The target is a biotin/lipoyl-containing protein from Bacillota.

Target sequence: MRKFNINVNGTMYEVDVEEVGGDAPVRPSVQAAKPAPKAATPKKQTPKAAVVEGQVDIKSPMPGSIFKINVSENETVEAGQVLLILEAMKMENEIVAPQAGTVSKIMVNEGVSVNTGDQLVIIE

Starting nanobody, numbered sequentially along the chain: QVQLQESGGGLVQAGGSLRLSCAASGRADSLKIMGWFRQAPGKEREFVAAVMVDYPVTYYADSVKGRFTISRDNAKNTVFLQMNSLKPEDTAVYYCAGNNYYVILRNESAVDYWGKGTQVTVSS

Backbone model:
């Protein structure tokens, strides 16, 4: 058993590697049919964010998938500005900011599925 | 429950003007965006204009931009559509629409409440 220090996105990990050869997935393209790992993006695996005083929580109005995210974290937005596009029933639905503010957190990634009430964006 | 009631439709000559009104009643304080769609004979219902209830942010279809102006009177939960330079192709039933979410009323999937419609006929 070997110990490795691996740097992943600026984070150091100490891992134990067991070189048995048989249990590794033979398909490194793993889960191409299941986008859940992309929904849990390596960047943000946080629980549902609590909304603190002064923040506005933008939630999905309907079930669908995230077609495009038009803003970045720390970007300043104005009321009525399109934050992202939600595809529902083969239609593109433009989700807009309810007020001016700064994008504090983006809770979703392009391609993920969402349900009514899921957090999408937090503005402060 | 929100009820939307249109008024102001009628017959007008090409080049003329009309002003449509839509009064919201019931739980009208829950509305976030209000707007107008129209349906010409034999065609799909299409977006015309929308306005945020709490901010002076407006959206227009390209076909009406510069000719139509949407406005609101939030004290009365009423929106108006001023239609100038009317053309025969503007002939349609005009529907008031509203929703409870900050999603632009550009597609029918974004609409939570419909009015009964008012006929606008533009004669050549």

All structures here are computed rather than measured, so read every effect on binding as a prediction.

## Mutant 1: Y59->F and Y102->R

In the starting nanobody, our first reference, Y59 in CDR2 hydrogen-bonds to the backbone of target G80. Y102 in CDR3 pairs backbone to backbone with target V96 and rests against V96 and P98. Our model estimates that the two replacements greatly diminish binding.

No reliable bound arrangement emerges. Phenylalanine lacks tyrosine's hydroxyl, and arginine brings charge to a nonpolar patch, so either could be responsible.

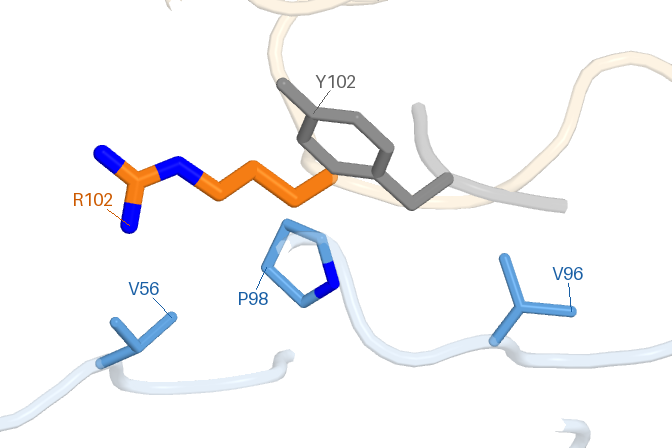
Y102->R near target V56, V96 and P98, with the old side chain in gray, the new one in orange and target residues in blue. The close-ups each come from a single predicted structure, whose polar contacts are dashed; the text counts only contacts that most of the models share.

## Mutant 2: S109->I and A110->Y

Binder S109 in CDR3 lies against target M91 and hydrogen-bonds to N93, while binder A110 only grazes target M62 and N93. This variant shows sharply reduced predicted binding.

The model cannot place it with confidence. Two small side chains become bulky and the serine hydroxyl disappears, so crowding and a lost hydrogen bond are both plausible causes.

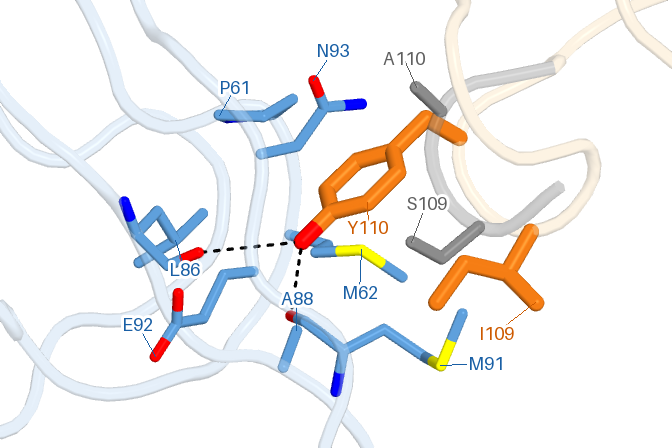
S109->I and A110->Y beside target M62, M91, E92 and N93.

## Mutant 3: M52->Y and Y102->W

Binder M52 in CDR2 touches target G80, and binder Y102 covers target V96 and P98. With both enlarged, predicted binding deteriorates severely versus the reference.

There is no trustworthy complex to inspect. The larger side chains may not fit, though the pair cannot tell us which is less tolerated.

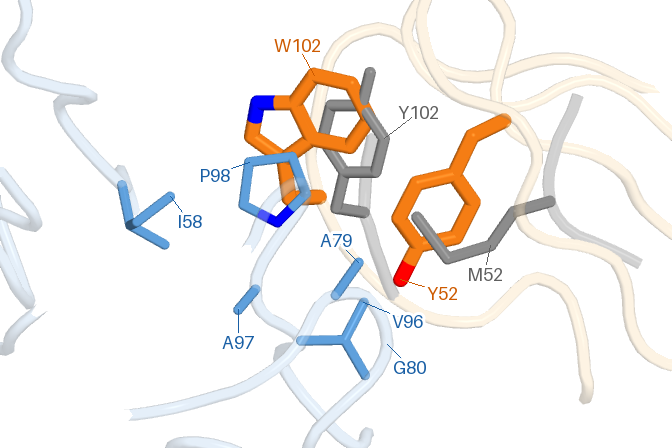
M52->Y and Y102->W with target G80, V96, A97 and P98.

## Mutant 4: Y55->R

Binder Y55 in CDR2 sits against target loop residues A79 and Q99. Grafting Y55->R onto the reference improves its modelled grip on the target.

R55 keeps the A79 contact, gives up Q99 and hydrogen-bonds to the backbone of target P98. Binder V57 also picks up target A79 and binder Y101 picks up target S60, while binder M52 leaves target G80. Arginine is a long, flexible donor, and reaching a backbone carbonyl probably helps. This mutant becomes the reference.

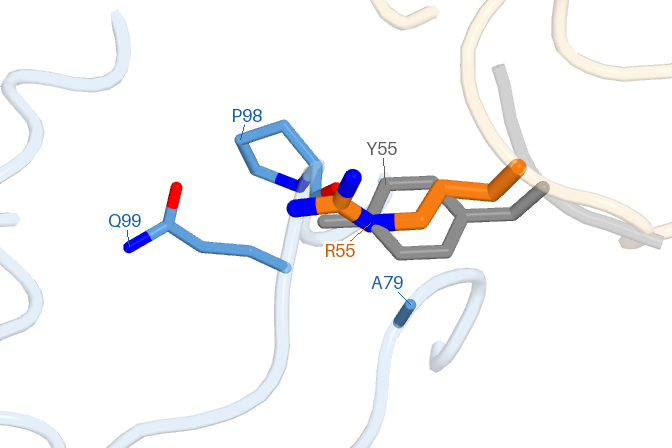
Y55->R next to target A79, P98 and Q99.

## Mutant 5: Y101->F and Y102->D

Binder Y101 in CDR3 leans on target S60 and P61, and its neighbour Y102 lies over target V96 and P98. As a result of these replacements, much of the predicted affinity is lost.

No convincing pose is found. I suspect aspartate, which is short, charged and poorly suited to valine and proline, but it is not tested alone.

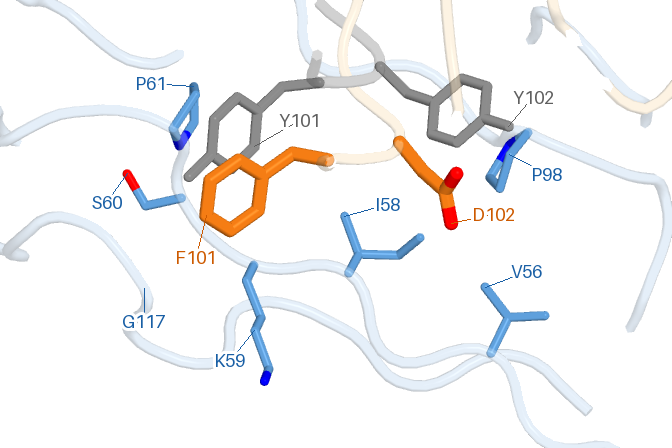
Y101->F and Y102->D near target S60, P61 and P98.

## Mutant 6: A110->H

Binder A110 makes only glancing contact with target M62 and N93. Predicted affinity for the A110->H variant drops steeply.

H110 does hydrogen-bond to N93. However, binder V103 loses target I95, and binder N107 loses both its contact with target M91 and its bond to the E92 backbone. The ring probably displaces the surrounding loop. Together with the earlier tyrosine, this suggests there is little room here.

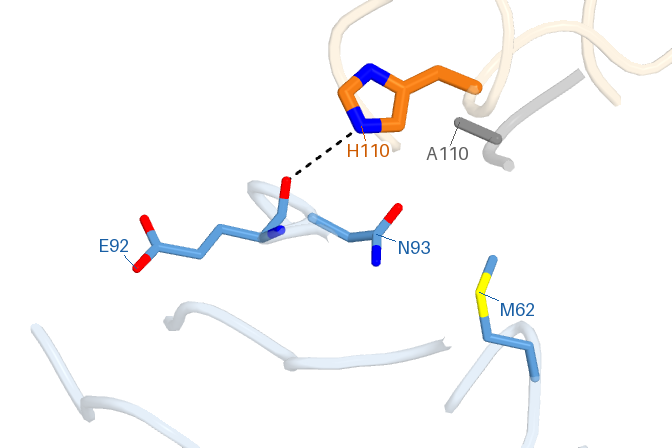
A110->H facing target M62, E92 and N93.

## Mutant 7: Y101->I and Y102->F

These binder tyrosines contact target S60 and P61, and target V96 and P98, respectively. Our model estimates that the pair leaves binding about the same.

I101 retains P61, and F102 retains P98 and the backbone bond to V96. Binder M52 regains target G80, but binder V57 loses target A79, and binder V103 loses target P61 and I95. Neither hydroxyl seems essential in this combination. The reference stays as it is.

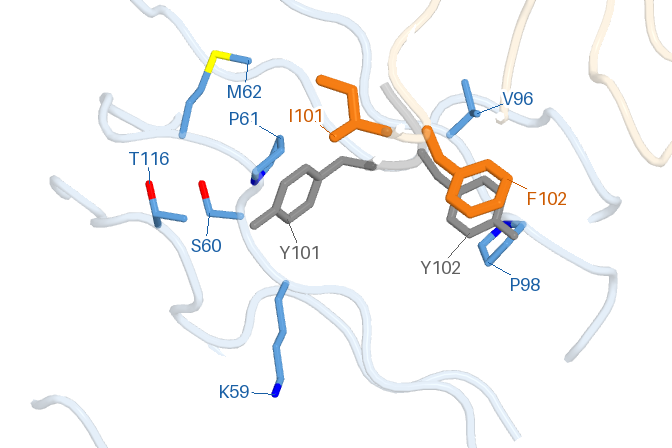
Y101->I and Y102->F alongside target S60, P61, V96 and P98.

## Mutant 8: M52->L

In the current reference, binder M52 rests on target V96. The M52->L variant shows essentially unchanged predicted binding.

L52 merely brushes target G80, V96, A97 and P98, while binder Y101 gains a contact with target T116. Another medium-sized nonpolar residue seems acceptable here, but it is not carried forward.

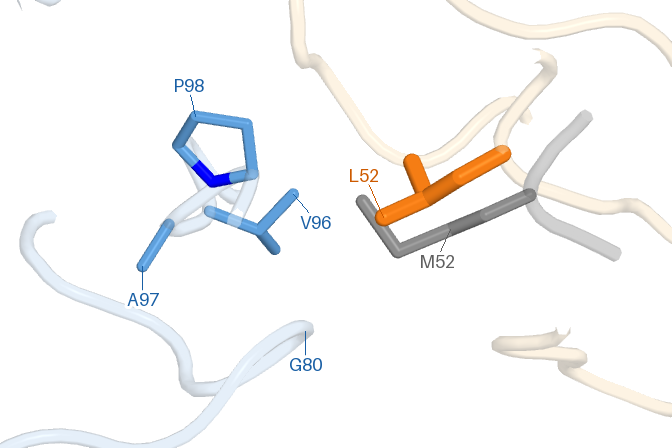
M52->L near target G80, V96, A97 and P98.

## Mutant 9: V57->S and S109->F

Binder V57 in CDR2 contacts target A79 and G80. Binder S109 touches target M91 and hydrogen-bonds to N93. With both replaced, computed binding deteriorates versus the reference.

S57 trades its packing for a hydrogen bond to the A79 backbone. F109 stays on M91 but loses the bond to N93, which now bonds to binder N107. The new polar contacts apparently do not repay the losses, though the cost cannot be assigned to one site.

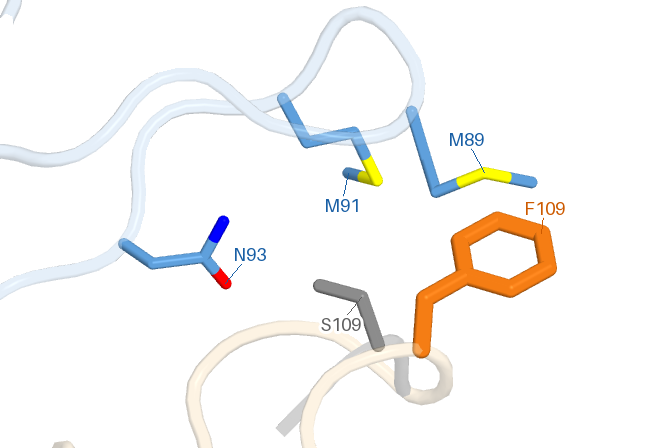
S109->F beside target M89, M91 and N93.

## Mutant 10: Y59->P

Binder Y59 supplies a hydrogen bond to the backbone of target G80. Putting proline here greatly loosens the reference's predicted grip.

The model settles on no dependable complex. Proline cannot donate that bond and may also distort the nanobody's own backbone. Since nothing else changes, this position is evidently sensitive by itself.

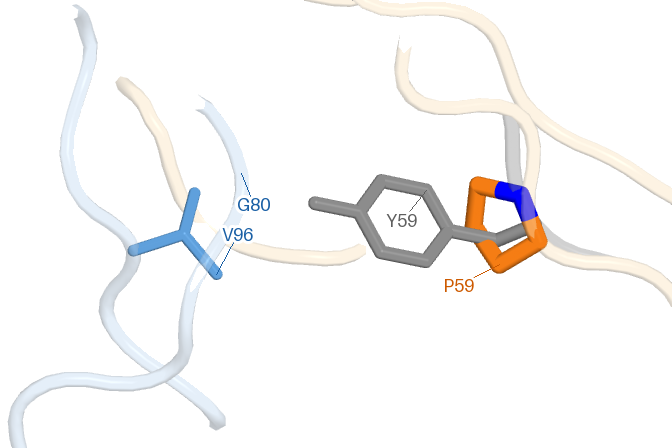
Y59->P laid onto the earlier design's pose, with target G80 and V96.

## Mutant 11: P56->D and R106->T

Binder P56 in CDR2 has no consistent contact with the target, whereas R106 in CDR3 forms a salt bridge with target E94. As a result of the pair, predicted affinity is lost.

D56 finds no stable partner either, and T106 hardly reaches E94. Losing the charge pair is the simplest explanation, although removing the proline could also alter CDR2.

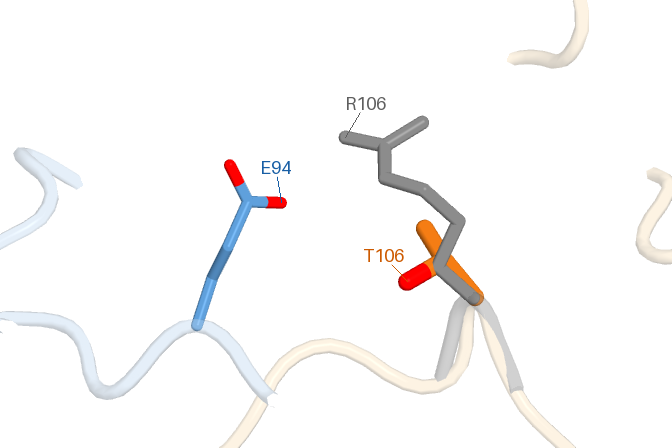
R106->T opposite target E94.

## Mutant 12: Y59->K

This replacement puts a flexible, charged chain where binder Y59 bonds to the backbone of target G80. Predicted affinity for the variant goes far down.

K59 only skims G80, and binder S109 loses its contact with target M91. Lysine can donate hydrogen bonds, so a donor alone seems insufficient. Tyrosine's rigid ring probably holds its hydroxyl where it is needed.

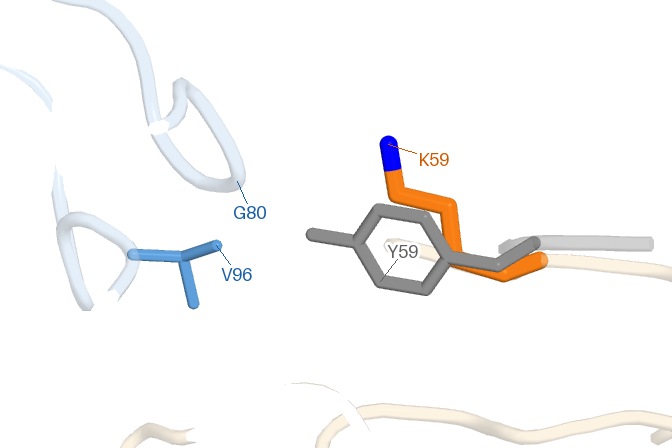
Y59->K near target G80 and V96.

## Mutant 13: I104->V

Binder I104 in CDR3 shares a backbone hydrogen bond with target E94 and nestles against E94 and V96 on the same strand. Our model estimates that I104->V diminishes binding.

V104 keeps all these interactions, so the contacts do not explain the drop. Being one carbon smaller, it may fill the space less well.

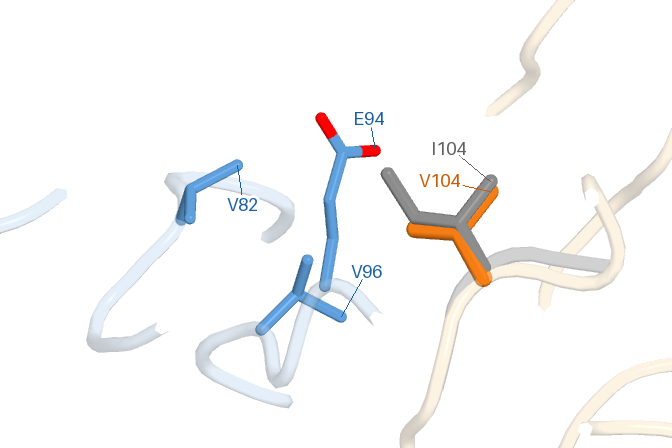
I104->V against target V82, E94 and V96.

## Mutant 14: Y59->L and R106->N

Binder Y59 bonds to the backbone of target G80, and binder R106 pairs with target E94. The double variant shows greatly reduced binding in the model.

Its placement on the target is uncertain. Leucine has no hydroxyl and asparagine has no charge, so two separate polar anchors are probably lost together.

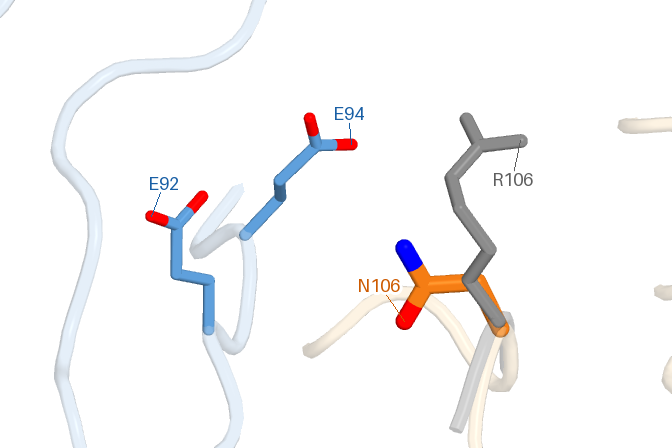
R106->N near target E92 and E94.

## Mutant 15: Y59->S and N107->K

Binder Y59 reaches target G80, while N107 in CDR3 touches target M91 and hydrogen-bonds to the E92 backbone. With these replacements, predicted binding falls far below that of the reference.

No credible pose results. Serine keeps a hydroxyl but is probably too short to deliver it, and lysine may not reproduce asparagine's bond. Their effects cannot be separated.

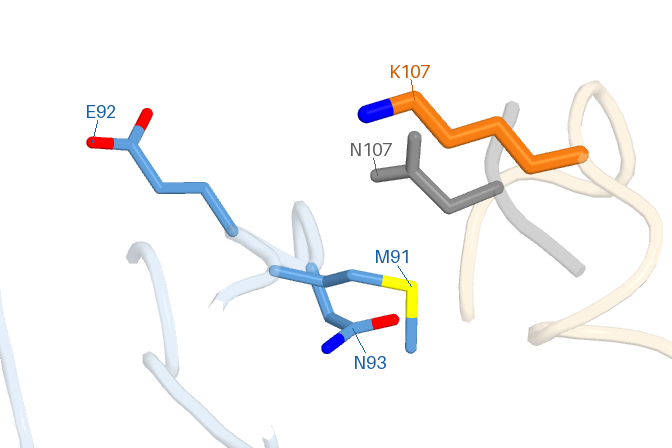
N107->K beside target M91, E92 and N93.

## Mutant 16: I33->F and Y101->I

Binder I33 in CDR1 scarcely reaches target V96, and binder Y101 lies against target S60 and P61. Grafting both replacements onto the reference improves its predicted grip.

F33 now packs against V96, and I101 keeps P61. Binder M52 regains target G80, while binder V57 and V103 lose target A79 and P61, respectively. The phenyl ring plausibly buries more of the nonpolar valine. That would fit the neutral result for Y101->I in mutant 7, but neither replacement is tested alone. Both carry forward into the new reference.

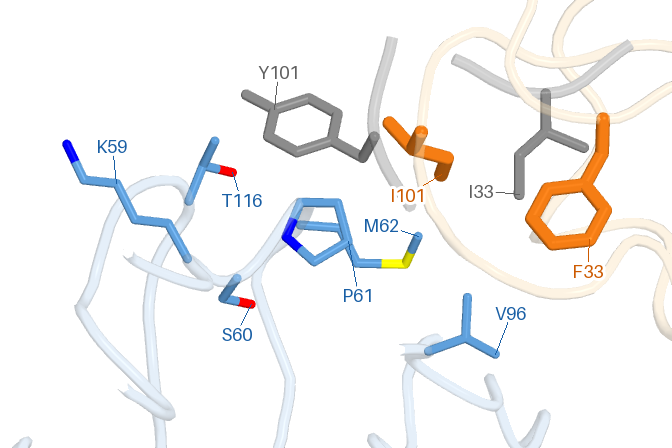
I33->F and Y101->I with target S60, P61 and V96.

## Mutant 17: I104->V

In the new reference, binder I104 still contacts target E94 and V96 and bonds to the E94 backbone. As a result of I104->V, computed affinity is lost.

V104 holds on to E94, backbone bond included, but this time loses V96. That supports the idea that isoleucine's extra reach matters, and I104 stays.

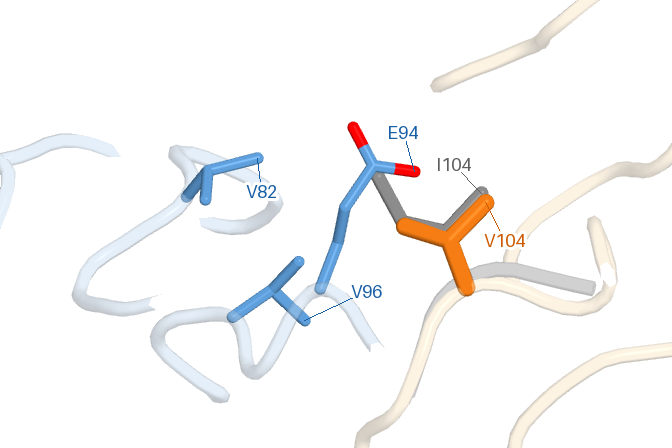
I104->V near target V82, E94 and V96.

## What the predictions favor

The best design is mutant 16, which carries I33->F, Y55->R and Y101->I. Its interface is modelled with confidence, and it is predicted to bind far better than the starting nanobody.

Final sequence: QVQLQESGGGLVQAGGSLRLSCAASGRADSLKFMGWFRQAPGKEREFVAAVMVDRPVTYYADSVKGRFTISRDNAKNTVFLQMNSLKPEDTAVYYCAGNNIYVILRNESAVDYWGKGTQVTVSS

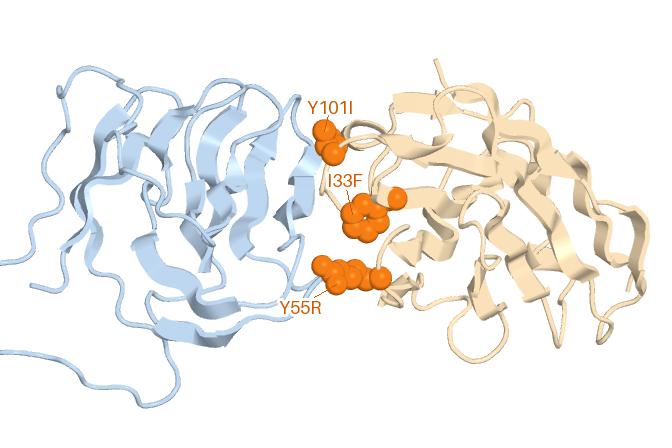
The whole final complex, with the target in pale blue, the binder in pale orange and the side chains that differ from the start as orange spheres.

The predictions favor a CDR3 that runs along the target strand from M91 to V96, with binder Y102 and I104 bonded backbone to backbone with target V96 and E94. Keep isoleucine at binder position 104 and a tyrosine-sized ring at 102. Retain binder R106 for its salt bridge to target E94, and binder N107 and S109 as compact polar partners for target E92 and N93. Binder position 110 is best left small.

In CDR2, the models prefer tyrosine at 59 and arginine at 55, which reach the target backbone at G80 and P98. They also favor binder F33 and I101 as a pair, giving nonpolar cover to target V96 and P61.

Avoid replacing binder Y59, shortening I104 or enlarging A110. Charge or extra bulk at 102, bulk at 109 and loss of the charge at 106 also look unfavorable, though that evidence comes only from double mutants. A new hydrogen bond is not expected to help if it costs the neighbouring residues their hold on the target strand.